# Designing an antibody against ribosomal protein bS16

The target is bS16, a protein of the small ribosomal subunit of Oleidesulfovibrio alaskensis. The binding site is a mostly helical surface near its C-terminus, mixing charged and nonpolar side chains.

Target sequence: MAVKLRLTRMGNKKRAFYRIIAINSEARREGRPLDYIGYYNPMVDPAEVKIDTEKVQKWLERGAEPTDTVRALLKKNAQ

Starting antibody Fv: VH: QVQLLESGAELARPGASVKLSCKASGYTFTKFPMQWVRQRPGQGLEWIGAINPKDGDTRYSQKFKGKATLTADTSSSTASMQLSSLASEDSAVYYCARMNVIVGYWGQGTSVTVSS VL: DIQMTQSPSSLSASLGGKVTITCKANQDISDYLAWYQHKPGKGPRLLIYYAAVRMSGISSRFSGSGSGRDYSFSISNLEPEDAATYYCLQGYTSSLTFGGGTKLEIK

Folding the sequences together gives this model.
Amino acid sequence: MAVKLRLTRMGNKKRAFYRIIAINSEARREGRPLDYIGYYNPMVDPAEVKIDTEKVQKWLERGAEPTDTVRALLKKNAQ
Amino acid sequence: QVQLLESGAELARPGASVKLSCKASGYTFTKFPMQWVRQRPGQGLEWIGAINPKDGDTRYSQKFKGKATLTADTSSSTASMQLSSLASEDSAVYYCARMNVIVGYWGQGTSVTVSS
Amino acid sequence: DIQMTQSPSSLSASLGGKVTITCKANQDISDYLAWYQHKPGKGPRLLIYYAAVRMSGISSRFSGSGSGRDYSFSISNLEPEDAATYYCLQGYTSSLTFGGGTKLEIK
Repeated sequence: MAVKLRLTRMGNKKRAFYRIIAINSEARREGRPLDYIGYYNPMVDPAEVKIDTEKVQKWLERGAEPTDTVRALLKKNAQ
Repeated sequence: QVQLLESGAELARPGASVKLSCKASGYTFTKFPMQWVRQRPGQGLEWIGAINPKDGDTRYSQKFKGKATLTADTSSSTASMQLSSLASEDSAVYYCARMNVIVGYWGQGTSVTVSS
Repeated sequence: DIQMTQSPSSLSASLGGKVTITCKANQDISDYLAWYQHKPGKGPRLLIYYAAVRMSGISSRFSGSGSGRDYSFSISNLEPEDAATYYCLQGYTSSLTFGGGTKLEIK
């Protein structure tokens, strides 16, 4: 499996903010995401999660593998 | 957009063979496996097998090995299933589908009736 | 092949009620599970994919949950149109397996 769905941190130590991305795990040196799927903001209560489920479906069909954290977000925030 | 158009109903005698076809449109045929599923009267859905049109690789449910043969013609975007040595228990509705646990695009189903 | 045990095989419920259907795999399938609705004369309809994600356009009355080997599907606020047979499907490998199905009648 060459594509992962994972979080990437966009904030700093005091203001964490995450994008949910599709990324080629074999090309980690380049660091460029293949797609942006949503975001996770834990700095508000309740935590803000936005997931583009059509993009998730597209990548999952193509064999992308979510990390455990992304799977948990999907289960908690799936529509 | 994605459409799977199956061939028409079949009436066959025991021992015969039939070939069902499934014409795909609305997507790149070679990018996704084509699945085949049957439903006998009063029974549940049964997965028969799948074919990868890009390279012709096939997978079959153990129950259908020797019964079903899957092929794909990339020039016509058509998947086919041949059912051999038909018996009354092969009477069913047969679906082609571009489906798995992520997507579900289904043909309309082809009825096969095996009778003497 | 991975075996799927779906329960119950049939049930009857009242309008406005709630039902829950379960599927148990004989091994961990890592959320590679879907729920399909099948009505006579129509092709199967995908409702829930990847264990818990609703298809676009599917009512929030339908939900999926579970992990590992154990998965559940629920319909709340039952409507007459919900009468159908429901199937789980596992796709952890390229060899797919349907559960035995649950026929839901609305009385």

Every structure and outcome here is computed, not measured. H: and L: mark the antibody's heavy and light chains, each numbered sequentially, and unprefixed residues belong to the target.

Initially, the heavy chain meets Gln57, Leu60 and Glu61, while the light chain reaches from Thr53 to Gln79. Each variant is built on the current lead and compared with it.

## Variant 1

Q: What does L:A52R do in CDR-L2?

A: It is predicted to be severely damaging. L:Ala52 rests against Lys75, and with arginine the complex cannot be modelled reliably. A long positive side chain probably suits that lysine poorly.

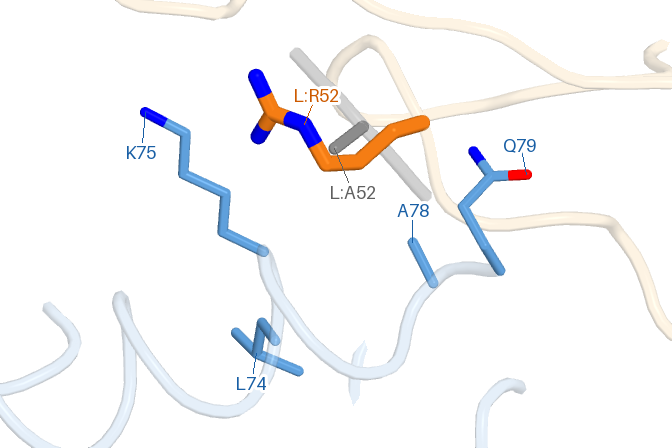
L:A52R near Lys75 and Ala78, with the old side chain gray, the new one orange and the target blue. The close-ups each come from a single predicted structure, whose polar contacts are dashed; some don't hold up in repeat predictions, and the text doesn't count them.

## Variant 2

Q: How does L:Y32K fare in CDR-L1?

A: It is predicted to stabilize the complex and becomes the current lead. Tyrosine's hydrogen bond to Glu65 gives way to a salt bridge, a plausible source of the gain. L:Asp31 also settles against Arg71, while L:Tyr50 leaves Leu74.

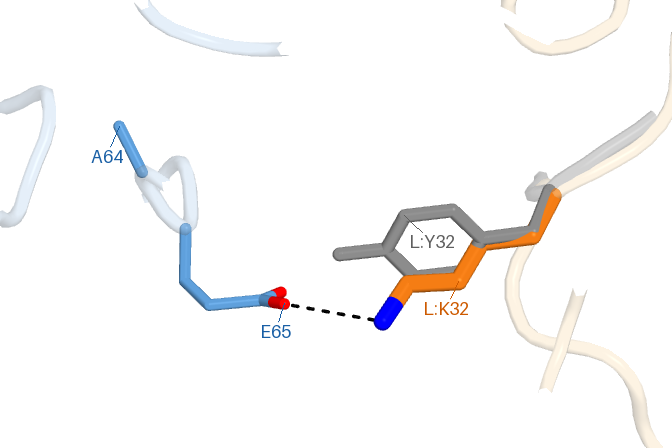
L:Y32K beside Ala64 and Glu65.

## Variant 3

Q: What follows from H:I102L/L:D31L/L:V53T?

A: The variant scores far below the current lead. No dependable arrangement emerges. Leucine cannot replace L:Asp31's salt bridges to Arg71 and Lys75, but the changes also reshape H:Ile102 against Leu60 and add polarity beside Ala78, so blame is uncertain.

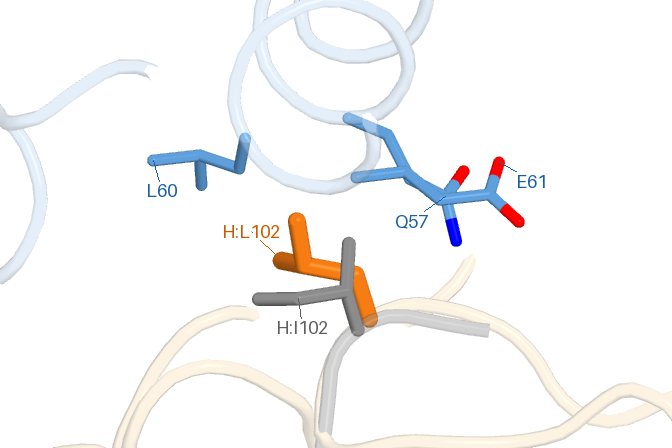
H:I102L overlaid on the earlier pose, with Gln57, Leu60 and Glu61.

## Variant 4

Q: What about the amides of H:I102N/L:S30Q/L:Y49N?

A: They are predicted to destabilize the complex greatly, leaving its geometry unresolved. H:Ile102 and the framework residue L:Tyr49 both lie against Gln57, and smaller polar replacements may cover it poorly. L:Ser30 only grazes Arg71.

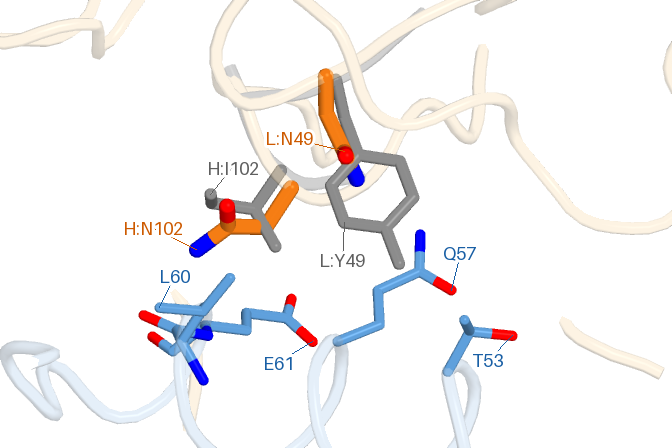
H:I102N/L:Y49N overlaid on the earlier pose, with Thr53, Gln57 and Leu60.

## Variant 5

Q: How does L:K32N/L:Y49L compare?

A: It is far inferior by the score, with no trustworthy placement. The charge facing Glu65 disappears along with the ring against Gln57 and its hydrogen bond to Thr53's backbone. Either loss could matter.

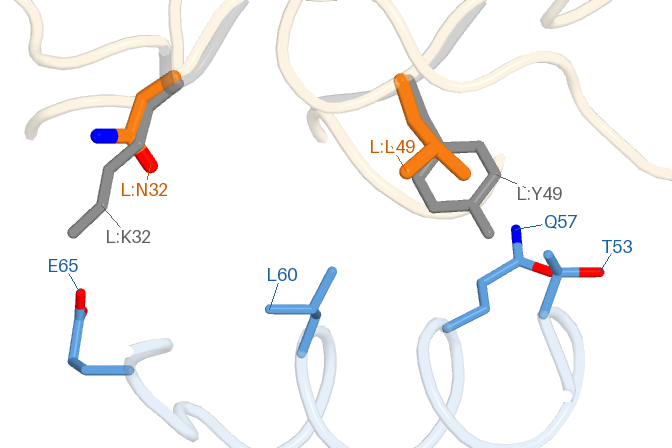
L:K32N/L:Y49L overlaid on the earlier pose, with Thr53, Gln57 and Glu65.

## Variant 6

Q: What happens with L:D31Q/L:K32H?

A: The pair is predicted to be very damaging. Docking becomes uncertain, perhaps because glutamine and mostly neutral histidine cannot sustain CDR-L1's salt bridges to Arg71, Lys75 and Glu65.

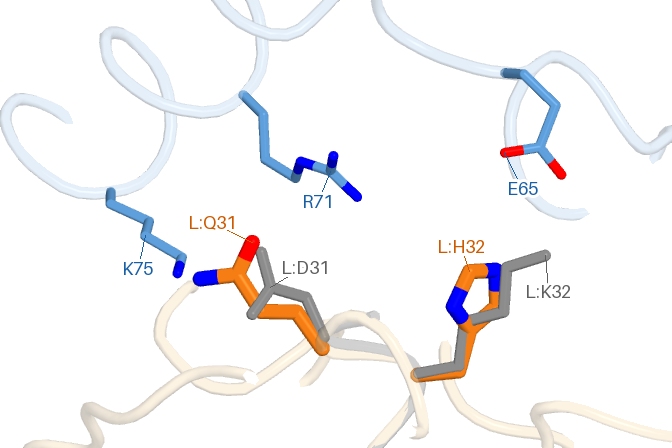
L:D31Q/L:K32H overlaid on the earlier pose, with Glu65, Arg71 and Lys75.

## Variant 7

Q: Where does H:V103T/L:K32Y/L:M55I land?

A: It scores below the current lead. H:Thr103 keeps valine's contacts and adds a hydrogen bond to Glu61, and L:Ile55, like methionine, just brushes Gln57. The restored tyrosine gives up the Glu65 salt bridge, the likeliest cost given variant 2.

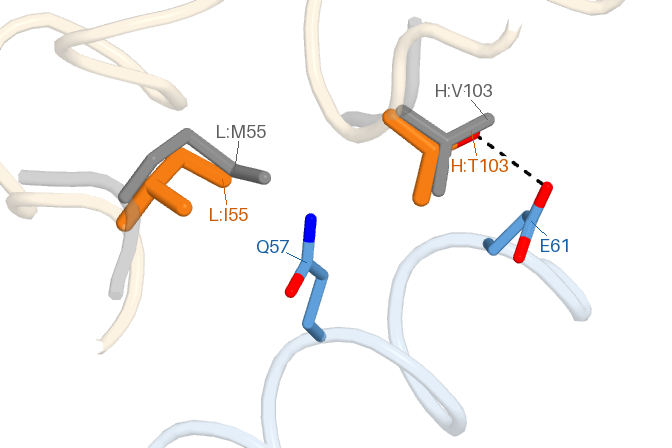
H:V103T/L:M55I beside Gln57 and Glu61.

## Variant 8

Q: What is the effect of L:Y50E?

A: Strong destabilization is predicted. This CDR-L2 ring lies across Leu60, Pro66 and Arg71, and glutamate yields no credible pose. Although it could pair with arginine, it presumably cannot replace that broad nonpolar surface.

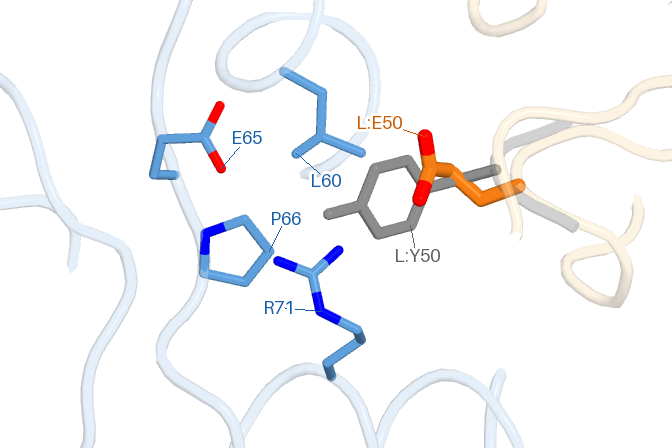
L:Y50E with Leu60, Pro66 and Arg71.

## Variant 9

Q: How does L:A52V perform?

A: It is predicted to be tolerated, scoring about level, and is not kept. Valine touches Ala78 as well as Lys75, but the antibody shifts and H:Arg98 trades its Glu61 salt bridge for a backbone hydrogen bond. Gains and losses may cancel.

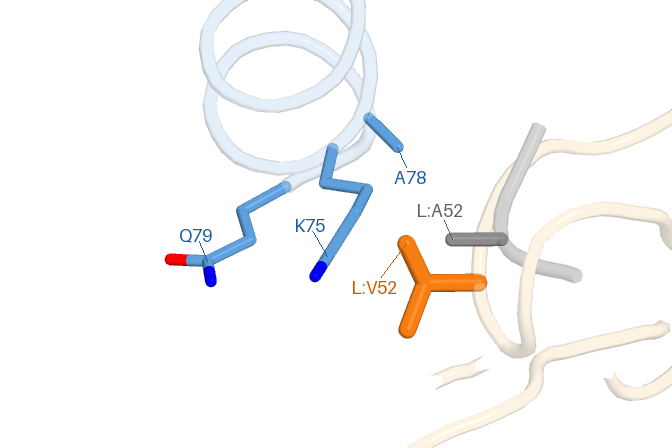
L:A52V beside Lys75 and Ala78.

## Variant 10

Q: What comes of L:S30D/L:Y49F?

A: The pair is predicted to be advantageous and becomes the current lead. L:Asp30 turns a glancing contact with Arg71 into a salt bridge, despite nearby Glu65. L:Phe49 gives up the hydrogen bond to Thr53 but nestles against Thr53, Val56, Gln57 and Leu60. Charge pairing and nonpolar burial may both contribute.

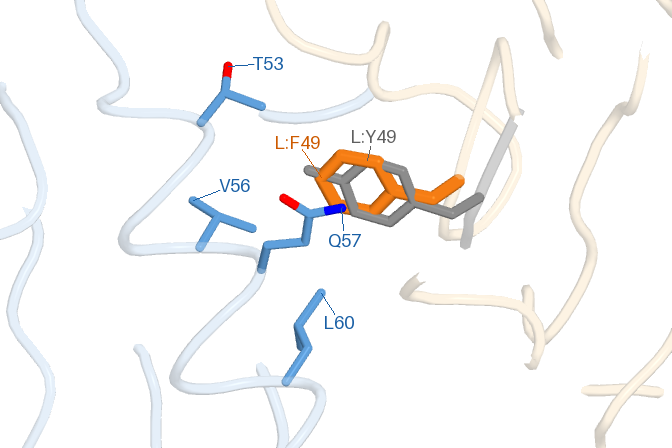
L:Y49F among Thr53, Val56, Gln57 and Leu60.

## Variant 11

Q: What does H:I102V/L:D31S/L:S56T bring?

A: It scores far below the current lead. H:Val102 preserves isoleucine's contacts, and L:Thr56 remains peripheral near Thr53. L:Ser31 loses the salt bridges to Arg71 and Lys75, making it the main suspect, though it is not tested alone.

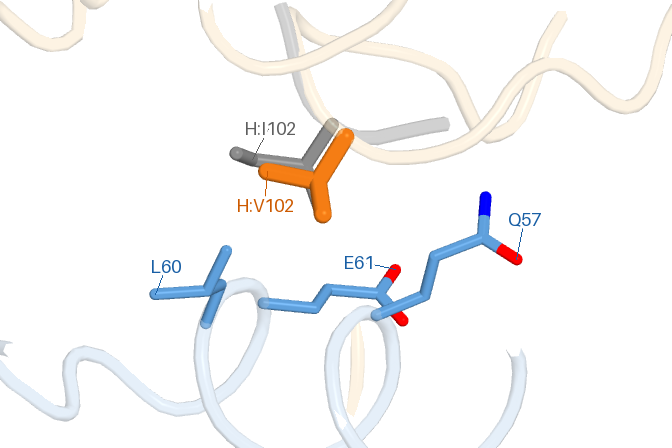
H:I102V with Gln57, Leu60 and Glu61.

## Variant 12

Q: How does CDR-H3 respond to H:I102P/H:Y105N?

A: The changes are predicted to be highly damaging. Proline, lacking a backbone NH, loses the hydrogen bond to Gln57 and touches only Leu60. The antibody shifts, breaking the salt bridge between H:Arg98 and Glu61. Neither residue at H:105 makes lasting target contact.

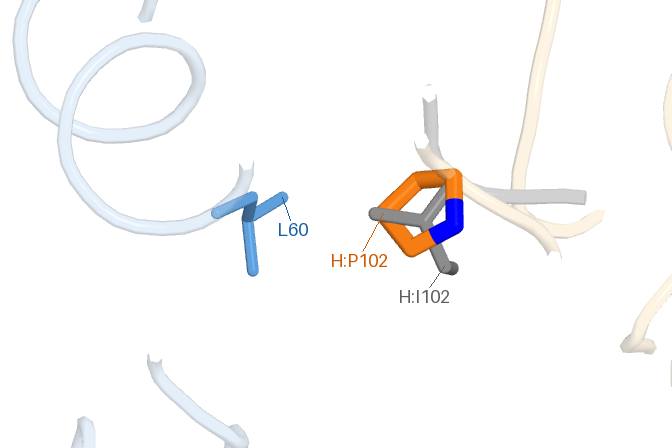
H:I102P beside Leu60, with the old binder overlaid on the new pose.

## Variant 13

Q: And H:I102P/H:G104S/L:S56L?

A: This combination is superior by the score and becomes the current lead. Previously marginal, L:56 now lies against Thr53, Glu54 and Gln57, with a backbone hydrogen bond to Gln57. Proline here reaches Gln57, Leu60 and Glu61, while H:Ser104 makes no steady contact.

The pose shifts, bringing H:Phe32 onto Arg62 and again breaking H:Arg98's salt bridge. Leucine may offset proline's lost hydrogen bond, but no change is isolated.

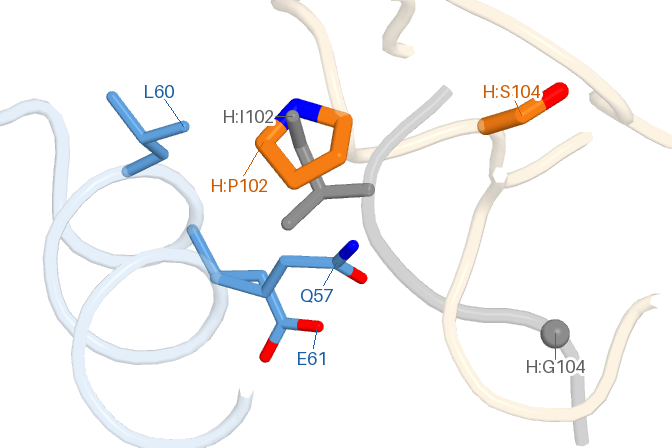
H:I102P/H:G104S near Gln57, Leu60 and Glu61.

## Variant 14

Q: What results from H:R98Y/L:D30T/L:A52T?

A: Marked destabilization is predicted, and no convincing complex forms in the model. The changes remove the arginine bonded to Glu61's backbone and the charge paired with Arg71, and add a hydroxyl near Lys75. Their effects cannot be separated.

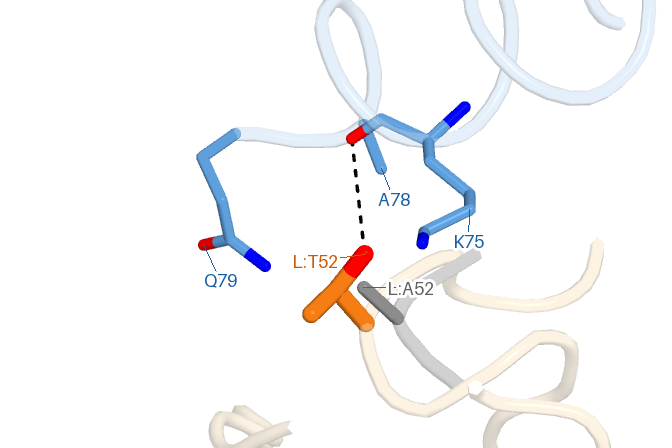
L:A52T near Lys75, Ala78 and Gln79.

## Variant 15

Q: How does H:V103N/L:K32W/L:A51E fare?

A: It is far inferior by the score, and its placement is unreliable. H:Val103 lies against Glu61, L:Lys32 now sits by Arg71, and L:Ala51 skims Lys75. Added polarity or bulk may disturb this fit, even though glutamate could complement Lys75.

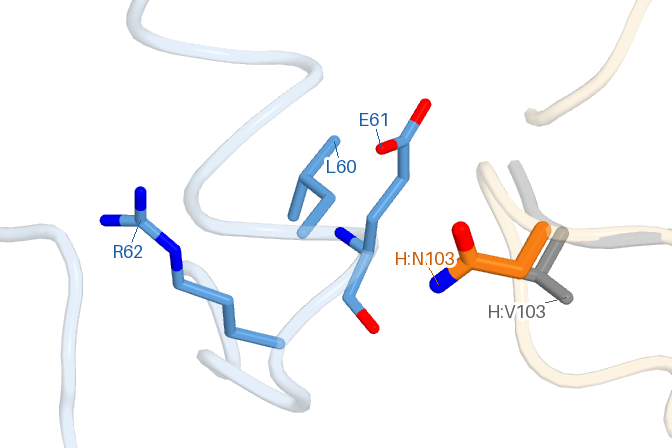
H:V103N overlaid on the earlier pose, with Leu60, Glu61 and Arg62.

## Variant 16

Q: What does H:Y105N/L:L56I do?

A: It is predicted to stabilize the complex and becomes the current lead. Isoleucine keeps leucine's contacts, and H:Asn105 stays off the target. L:Met55 gains contact with Gln57, while H:Arg98 and H:Pro102 lose theirs with Glu61. These contacts do not clearly explain the gain.

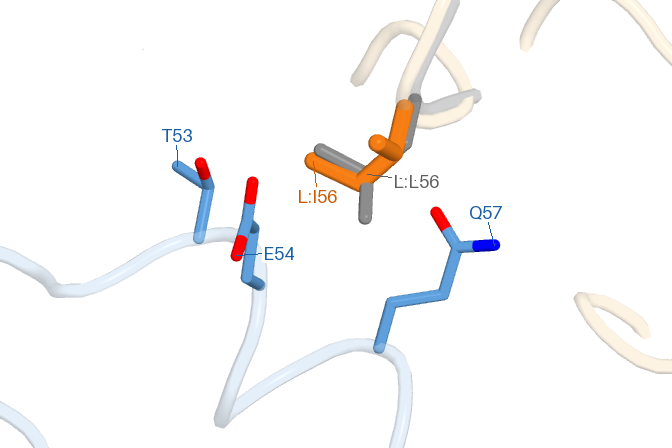
L:L56I against Thr53, Glu54 and Gln57.

## Variant 17

Q: What about the aromatic pair L:D30Y/L:V53W?

A: It scores far below the current lead. Tryptophan extends valine's contact with Leu74 to Ile51, Thr53, Val56 and Ala78. Tyrosine keeps the backbone hydrogen bond to Arg71 but forfeits the salt bridge. That loss, or crowding by tryptophan, may outweigh the added contact.

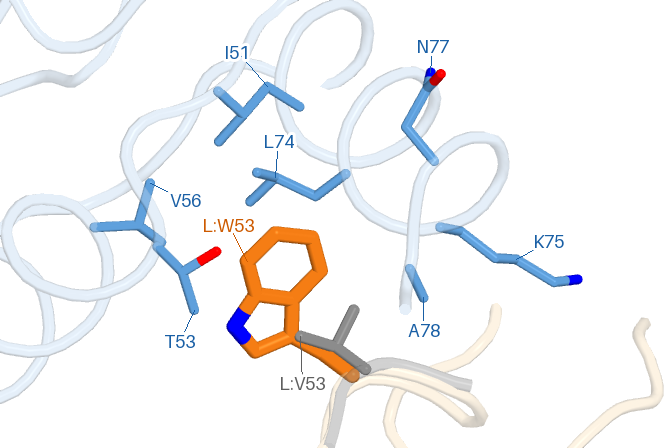
L:V53W among Ile51, Thr53, Val56, Leu74 and Ala78.

## Variant 18

Q: What is the outcome of L:Y50R?

A: It is predicted to be severely damaging. Tyrosine covers Pro66, Arg71 and Leu74, whereas arginine leaves the pose undetermined. With both charges faring badly, the ring itself appears important.

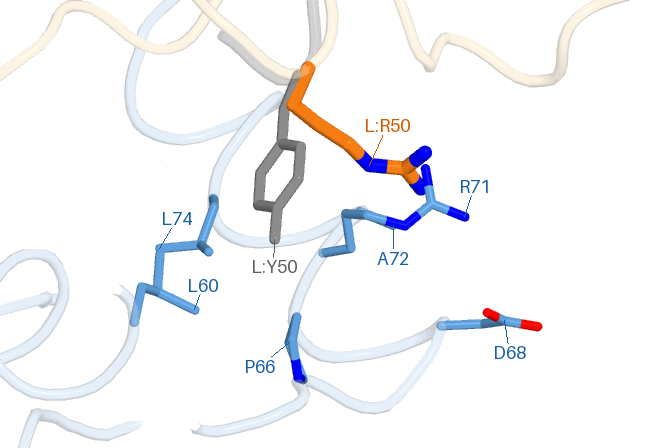
L:Y50R overlaid on the earlier pose, with Pro66, Arg71 and Leu74.

## The final design

Variant 16 is the overall best and scores far above the start, with a confidently predicted interface. It carries H:I102P/H:G104S/H:Y105N/L:S30D/L:Y32K/L:Y49F/L:S56I.

Final sequence: VH: QVQLLESGAELARPGASVKLSCKASGYTFTKFPMQWVRQRPGQGLEWIGAINPKDGDTRYSQKFKGKATLTADTSSSTASMQLSSLASEDSAVYYCARMNVPVSNWGQGTSVTVSS VL: DIQMTQSPSSLSASLGGKVTITCKANQDIDDKLAWYQHKPGKGPRLLIFYAAVRMIGISSRFSGSGSGRDYSFSISNLEPEDAATYYCLQGYTSSLTFGGGTKLEIK

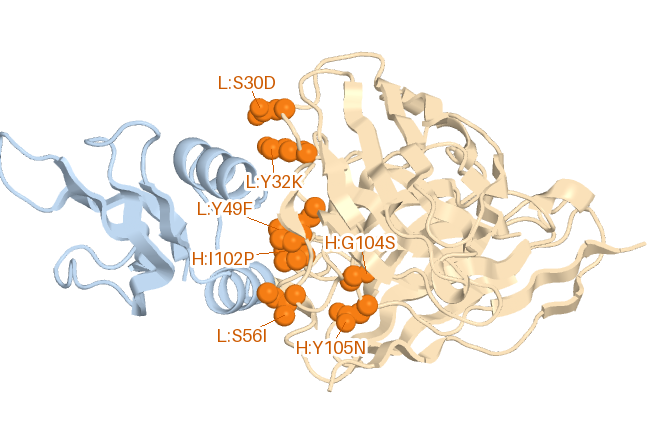
The final complex, with the target pale blue, the binder pale orange and changed side chains as orange spheres.

## What this target wants

The predictions favor aspartates at L:30 and L:31, facing Arg71 and Lys75, and aromatic rings at L:49 and L:50, covering Leu60, Pro66 and Leu74. They favor a branched nonpolar residue at L:56 against Thr53, Glu54 and Gln57, with compact nonpolar residues at H:102 and H:103 over Gln57, Leu60 and Glu61. Proline at H:102 helps or hurts only as part of a combination. Lysine is preferred at L:32, although its early salt bridge to Glu65 does not persist.

They disfavor either charge at L:50, arginine at L:52, and combinations that remove the CDR-L1 aspartates. Because many changes come in groups, the evidence on single side chains is firmest at L:32, L:50 and L:52.